User: This site poses a problem of charge. It is crowded with arginine and lysine, but methionine, isoleucine and tyrosine sit among them, so a binder has to answer positive charge and cover greasy and aromatic surface too. The target is the ASCH domain-containing protein from Candidatus Magasanikbacteria, and the binder is a nanobody.
Target sequence: MEKTVMRMMRVKRQYFNAILAGTKPLEVRVGYSNIKGIKKGEHIRLECGRHYGIVEVADVRIYPTFAEMLAHEKAGQIVPDDSARALNILRSIYPKEKEDLGVYVFQFKVIKKATGN
Starting nanobody: QVQLQESGGGLVQAGESLRLSCAASGGTFEDYEMGWFRQAPGKEREFVASISWNGRNTYAMDFVKGRFTISRDNSKNTLYLQMNSLKPEDTAVYYCAANDGGDLFESAAYYDYWGQGTQVTVSS

Computed backbone of the complex, before any changes:
């Protein structure tokens, strides 16, 4: 069976704009099964409402906790407008049991900027 | 920025139905992922259900499945919560919430925009 469906990620408008502008090259997710399956070189359809862009996964880095991840990654590349609160933001979104699934950092390369429709 | 206003709350008896509405203004409604939360006295705000910008994807907590249905009408800039078979434990202030984009998420901290709430009281 040949490849048929590009993976999709939904992101908030502010992060969608920053990713496609290149100012937020790092996307952080927790290790749900669909997240664990994402590999370097894969193309991902980023969606924000009716708009989308395409990124390539240039790298995947995995950490046991958000705190450990932030000791090694630039918070400004993850939360560009509020980097000092990056840890608090991530912990407020993801409870500890979700963090325990593993912290995945995807480094994106922009392939296609957002459509206007 | 979007502004949200809930309506349709009230006092009903157990087993009855209510339909809540959330009118949105100030923005492009079809850009927003939306959800309903509720808060009973002395308890934390609790996720009820969420719906994608185009209405095609929904996510709801098990405690309301089969009884509550989230929907939206993008031509009217309105989000709905149809609540059937209401129980006294459904008594709460119900809140409409939205994000400009994003995923269907349970955490209240994920949502950037909130209405003021509408009271639902279910008597036994």
């Amino acid at each position: 069976m040949e490849k048929t469906v590009m993976r999709m990620m939904r992101v908030k408008r502010q992060y969608f704009n920053a990713i496609l502008a290149g100012t937020k090259p790092l996307e952080v997710r927790v290790g749900y099964s669909n997240i664990k399956g994402i590999k370097k070189g894969e193309h991902i359809r980023l969606e924000c409402g009716r708009h989308y862009g395409i990124v390539e996964v240039a790298d995947v880095r995995i950490y046991p906790t958000f705190a450990e991840m932030l000791a090694h990654e630039k918070a400004g590349q993850i939360v560009p407008d509020d980097s000092a609160r990056a840890l608090n933001i991530l912990r407020s979104i993801y409870p500890k049991e979700k963090e325990d699934l593993g912290v995945y950092v995807f480094q994106f390369k922009v392939i296609k900027k957002a459509t206007g429709n | 920025q979007v502004q949200l206003q809930e309506s349709g709350g009230g006092l009903v008896q157990a087993g009855e139905s209510l339909r809540l509405s959330c009118a949105a203004s100030g923005g492009t409604f079809e850009d927003y992922e939306m959800g309903w939360f509720r808060q009973a006295p002395g308890k934390e705000r609790e996720f009820v259900a969420s719906i994608s910008w185009n209405g095609r994807n929904t996510y709801a907590m098990d405690f309301v499945k089969g009884r509550f249905t989230i929907s939206r009408d993008n031509s009217k800039n309105t989000l709905y919560l149809q609540m059937n078979s209401l129980k006294p434990e459904d008594t709460a202030v119900y809140y409409c919430a939205a994000n400009d984009g994003g995923d269907l998420f349970e955490s209240a901290a994920y949502y950037d925009y909130w209405g003021q709430g509408t009271q639902v009281t279910v008597s036994s």
What does the starting design do here?

Reply: No binding has been measured: a model predicts the structures and every effect on binding alike. Numbering runs sequentially along each chain. In the starting model, binder acids face target bases: E30 and D31 in CDR1 pair with R50, and D31 also with R13. In CDR3, D100 pairs with R13, D103 with R10 and D112 with K12. W53 in CDR2 covers target G49 and R50, while F105 and Y110 in CDR3 rest on target I93.

User: The first step makes two mutations, T28N in CDR1 and N99D in CDR3. What happens?

Reply: The T28N, N99D variant is expected to be a much weaker binder, so the starting design remains the working design. Before the change, binder T28 only grazes target R50, and N99 only grazes K12. Afterwards the model finds no pose it trusts, so the new contacts can't be read. An added acid near a lysine sounds helpful on charge alone, so the contacts don't explain this result.

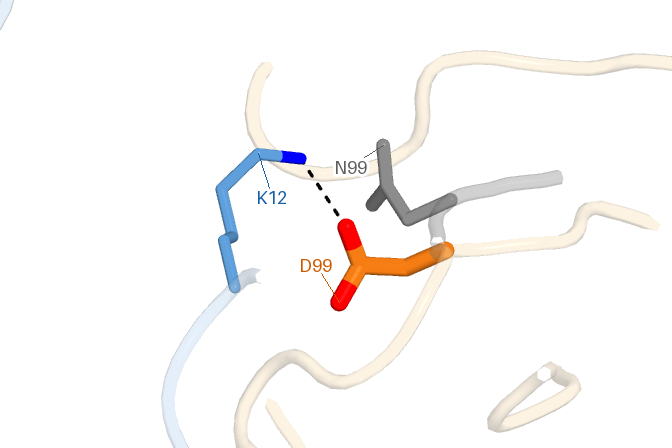
Close-up of N99D near target K12, with the old side chain in gray, the new one in orange and the target in blue. Throughout, dashed lines are the polar contacts of just the one model drawn; the text goes by what most predictions agree on, which may be fewer bonds.

User: The next step combines W53Y in CDR2 with N99E and A109S in CDR3. How does that do?

Reply: With W53Y, N99E and A109S together, binding is predicted to be greatly impaired, and the working design is unchanged. Binder W53 had packed on target G49 and R50 and hydrogen-bonded to the backbone of G49. A109 had packed on S92, and N99 had lightly touched K12. The placement becomes unreliable, and with three mutations at once, none can be singled out.

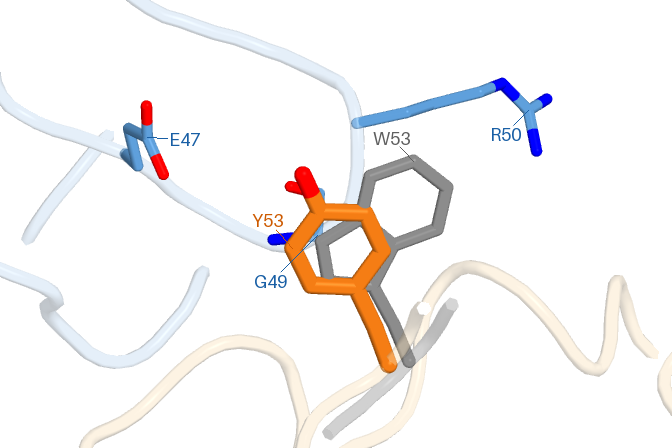
Close-up of W53Y beside target E47, G49 and R50.

User: Now E30S in CDR1, S52W in CDR2 and L104E in CDR3, again on the starting design?

Reply: E30S, S52W and L104E together are predicted to improve binding, and all three are carried into the working design. S30 gives up the salt bridge with target R50, and D31 loses its pairings with R13 and R50. In return, W52 packs on target M8 and R10, where serine had no steady contact. E104 hydrogen-bonds to Y32 and Y94 and packs on both and on I93, where leucine had touched nothing steadily. E33 also gains a salt bridge with R10. A likely reason is that the larger tryptophan and the polar glutamate use surface the old side chains left idle, though the step doesn't separate their effects.

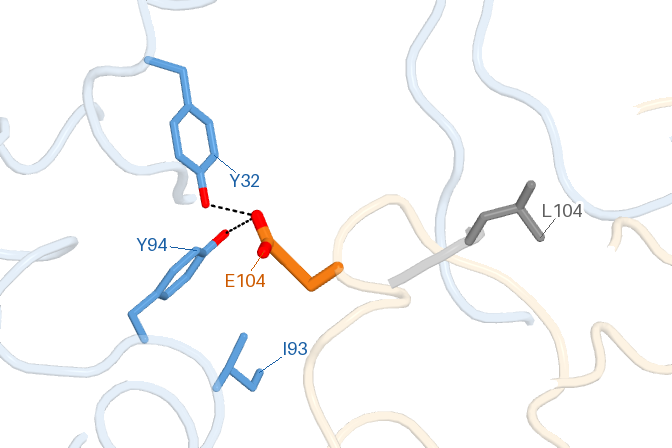
Close-up of L104E near target Y32, I93 and Y94, with the old binder laid onto the new pose.

User: What about D103S with F105G, both in CDR3?

Reply: The D103S, F105G variant is expected to be a far weaker binder, and it is set aside. In the working design, D103 forms salt bridges with target R10 and R29 and also hydrogen-bonds to R10's backbone. S103 only brushes R10. F105 had little contact to lose, and G105 has none that is steady. E104 also loses its hold on Y32. Serine carries no charge to pair with the arginines, which probably matters here.

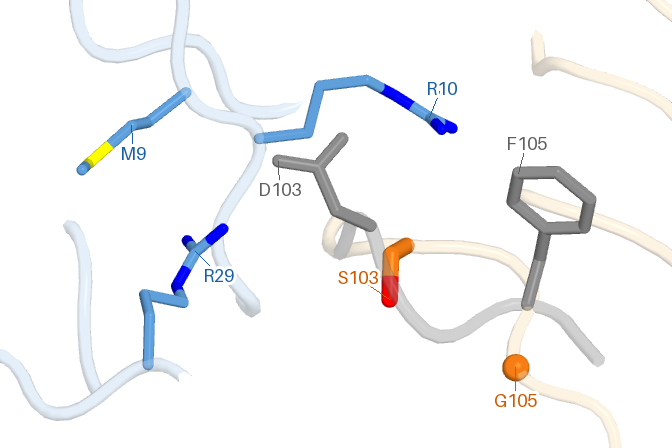
Close-up of D103S and F105G near target M9, R10 and R29.

User: And if D103S comes with F105I instead?

Reply: D103S plus F105I is also predicted to impair binding severely, leaving the working design as it was. This time S103 does make a hydrogen bond to target R29, but the salt bridges with R10 and R29 are still gone. I105 touches R10 as lightly as F105 did. The two steps share D103S, so the lost charge is the natural suspect, although neither tests it alone.

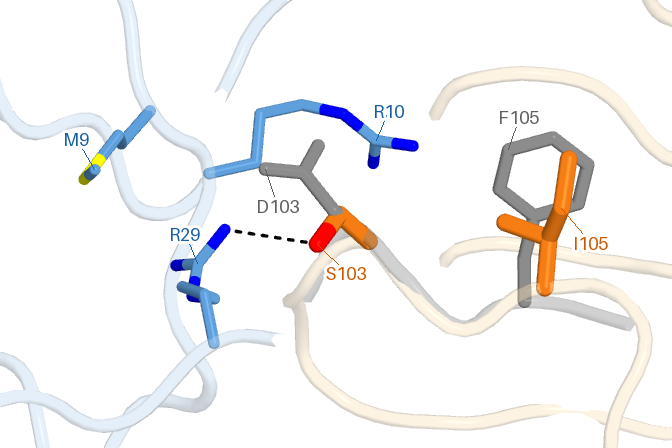
Close-up of D103S and F105I near target M9, R10 and R29.

User: Suppose the acid at 103 is kept but lengthened: D103E, along with W53Y in CDR2 and E104F in CDR3?

Reply: W53Y, D103E and E104F make what is expected to be a weaker binder, though the drop is smaller than in the previous step. The working design stands. E103 keeps both salt bridges, but the backbone-to-backbone hydrogen bond with target R10 disappears. Y53 still packs on G49 and R50. The clearest loss is at 104, where F104 gives up the contacts with Y32, I93 and Y94 and only skims R10. Phenylalanine's side chain can't hydrogen-bond to those tyrosines as glutamate's did, which may account for part of the drop.

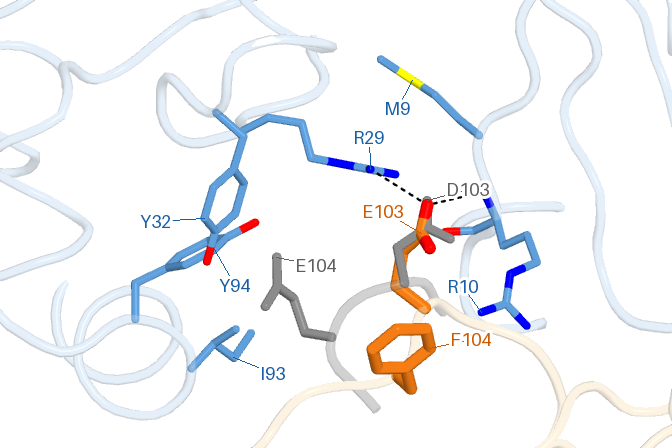
Close-up of D103E and E104F near target M9, R10, R29, Y32, I93 and Y94.

User: What do G102E and E104Q do in CDR3?

Reply: Together, G102E and E104Q are predicted to impair binding badly, so neither is kept. G102 had offered a hydrogen bond from its own backbone to target R10, and E104 had held Y32 and Y94. The model can't place this variant with confidence. Any side chain at 102 is bulkier than glycine's, so crowding is possible, but the pair doesn't show which mutation does the harm.

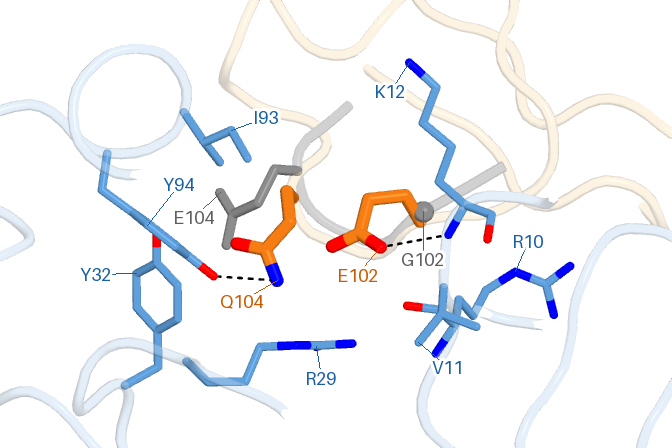
Close-up of G102E and E104Q near target R10, V11, K12, R29, Y32, I93 and Y94.

User: Next, D31I in CDR1 with N99T in CDR3?

Reply: The D31I, N99T variant is expected to be a much weaker binder, and the working design holds. D31 sits close to target R13 and R50 with only light contact, and N99 is similarly light on K12. No dependable pose comes back. Isoleucine removes a negative charge from beside two arginines, a plausible cost, but N99T changes at the same time.

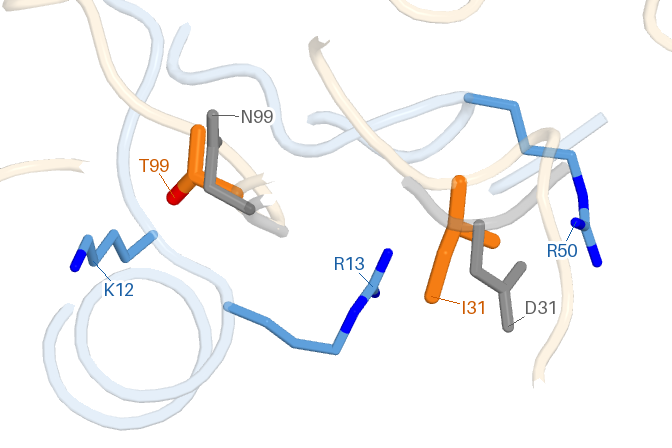
Close-up of D31I and N99T near target K12, R13 and R50.

User: And N99T paired with F105V, leaving D31 alone?

Reply: N99T with F105V is predicted to improve binding, and both mutations join the working design. T99 now hydrogen-bonds to target K12, while D100 loses its salt bridge with that same lysine. V105 touches R10 as slightly as phenylalanine did. The contacts amount to a trade and don't fully explain the gain. Still, N99T is evidently tolerated here, which shifts some suspicion for the previous step onto D31I.

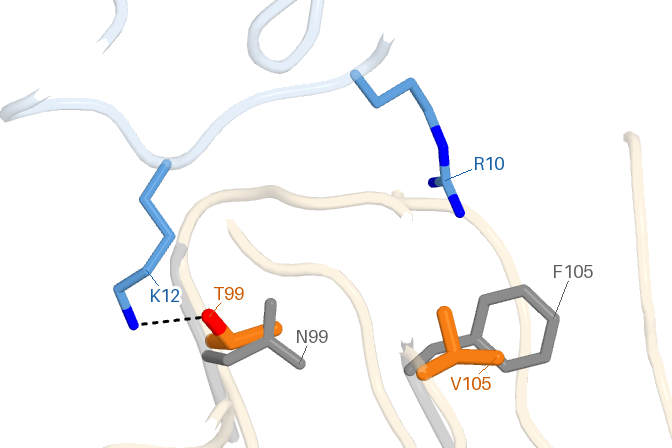
Close-up of N99T and F105V near target R10 and K12.

User: What if E33K in CDR1 is joined by G102F and Y110Q in CDR3?

Reply: E33K, G102F and Y110Q together give what is expected to be a far weaker binder, and the working design is untouched. E33 had paired with target R10, G102 had hydrogen-bonded to R10 through its backbone, and Y110 had packed on I93 while its backbone reached K12. The model offers no reliable arrangement to replace them. A lysine facing an arginine should repel it, which is one likely fault among three mutations.

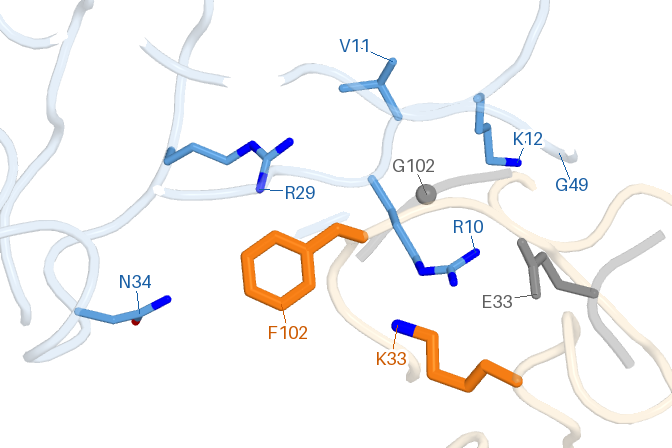
Close-up of E33K and G102F near target R10, V11, K12, R29, N34 and G49.

User: D103L, E104D and D112A, all in CDR3?

Reply: The D103L, E104D, D112A variant is predicted to bind much more poorly, and it is dropped. D103 had paired with target R10 and R29, D112 with K12, and E104 had held Y32, I93 and Y94. The predicted pose can't be trusted. Leucine and alanine are uncharged, so two acids that faced basic residues are gone, a probable cause, though the shorter acid at 104 may contribute.

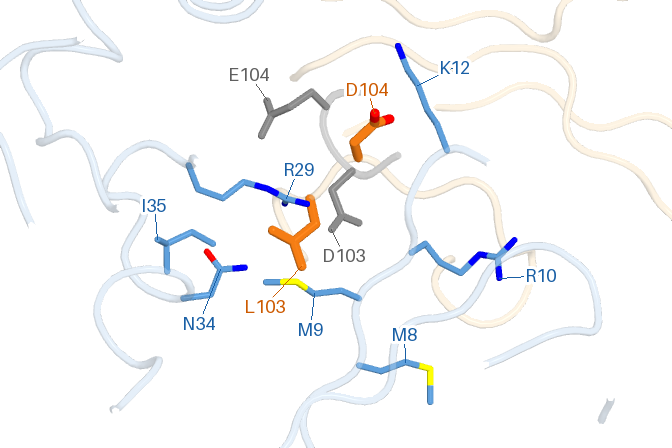
Close-up of D103L and E104D near target M8, M9, R10, K12, R29, N34 and I35.

User: How do the two CDR2 tryptophans respond to W52Y and W53L?

Reply: W52Y with W53L is expected to be a weaker binder, so both tryptophans stay. Y52 still packs on target R10 but no longer on M8. L53 keeps G49 but loses R50 and the hydrogen bond to G49's backbone. Both replacements are smaller than tryptophan, and the reduced coverage probably explains the drop, without showing which position matters more.

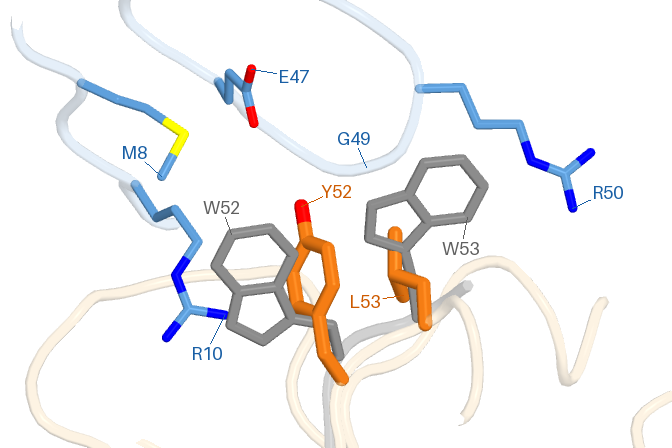
Close-up of W52Y and W53L near target M8, R10, E47, G49 and R50.

User: Then E33D in CDR1 with Y110E in CDR3?

Reply: E33D plus Y110E is predicted to improve binding, and both enter the working design. D33 preserves the salt bridge with target R10. E110 keeps the backbone hydrogen bond to K12 and the packing on I93, and neighboring A109 now packs on I93 as well. A negative charge near K12 may help, but the model shows no salt bridge there, so that remains a guess.

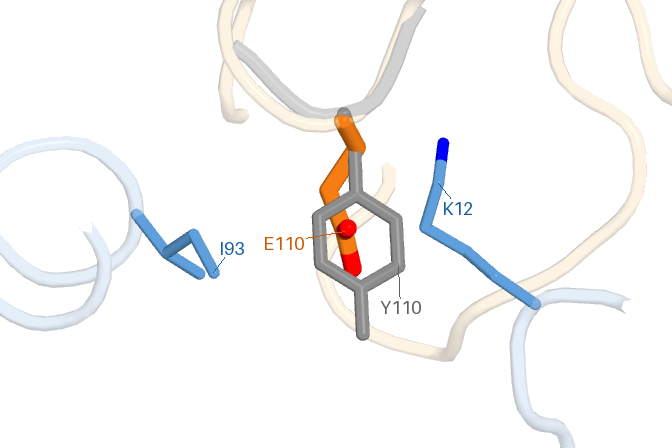
Close-up of Y110E near target K12 and I93.

User: What follows from D33E, which restores the earlier glutamate, together with A109L in CDR3?

Reply: With D33E and A109L, the design is expected to be a much weaker binder, and D33 and A109 are retained. E33 still pairs with target R10. L109 packs on S92 but not I93, S107 loses its contacts with I93, and G102 loses its backbone hydrogen bond to R10. Leucine's extra bulk may disturb this stretch; the intact salt bridge at 33 makes D33E a less obvious culprit.

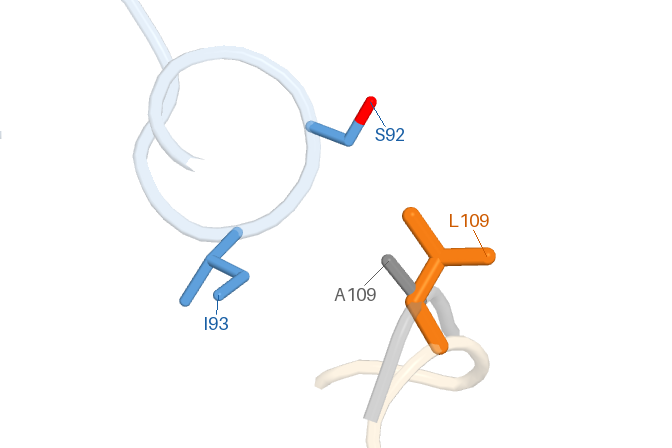
Close-up of A109L near target S92 and I93.

User: And G102D with D112N, both in CDR3?

Reply: G102D and D112N together are predicted to impair binding greatly, so the working design keeps G102 and D112. D102 packs on target V11 and K12, but the backbone hydrogen bond to R10 is lost. N112 only hydrogen-bonds to K12, because a neutral side chain can't form the old salt bridge. D103 also loses its salt bridge with R10, and T99 its hydrogen bond to K12. Those losses plausibly outweigh the new contacts.

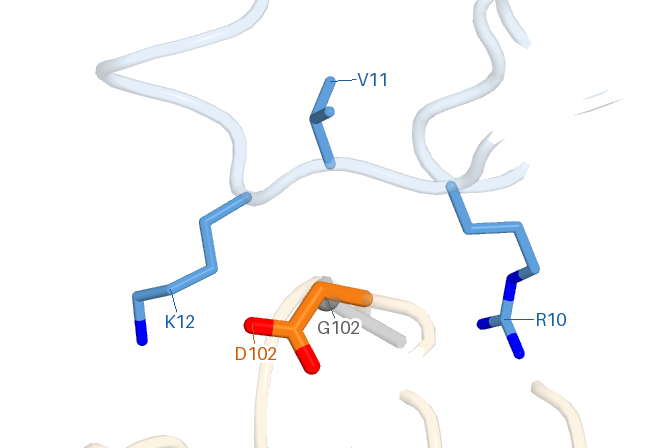
Close-up of G102D near target R10, V11 and K12.

User: So which design comes out best, and what does this target want from a binder?

Reply: The best is the working design carrying E30S, E33D, S52W, N99T, L104E, F105V and Y110E, predicted to bind far better than the starting design.
Final nanobody: QVQLQESGGGLVQAGESLRLSCAASGGTFSDYDMGWFRQAPGKEREFVASIWWNGRNTYAMDFVKGRFTISRDNSKNTLYLQMNSLKPEDTAVYYCAATDGGDEVESAAEYDYWGQGTQVTVSS

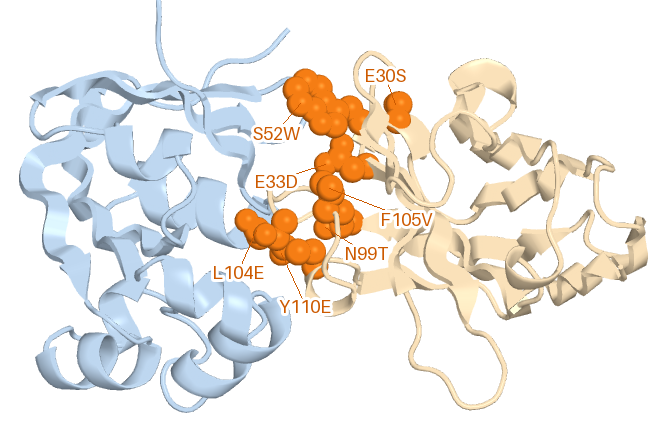
The whole final complex, with the target in pale blue, the binder in pale orange and the side chains that differ from the start as orange spheres.

The predictions favor acids placed against the target's basic residues. D103 matters most visibly: it meets R10 and R29, and serine, leucine and even glutamate there all appear in variants expected to be weaker. D112 pairs with K12, and alanine and asparagine there both appear in combinations predicted to do much worse. Position 33 needs an acid for R10, and either length keeps that salt bridge. Charge isn't a universal answer, though: N99D and N99E both sit in combinations with poor predictions, while threonine is accepted, and E30 is given up in a step that is predicted to improve binding.

Broad aromatics suit CDR2, with W52 over M8 and R10 and W53 over G49 and R50. At 104, glutamate reaches the patch formed by Y32, I93 and Y94, and phenylalanine, glutamine and aspartate all accompany predicted losses. The predictions also favor keeping G102 as glycine and A109 small, though even serine at 109 appears in a combination predicted to be much weaker. What to avoid is a positive charge facing R10, neutral stand-ins for D103 or D112, and added bulk at 102 or 109. Because every step changes at least two residues, these are reasonable suspicions, not isolated effects.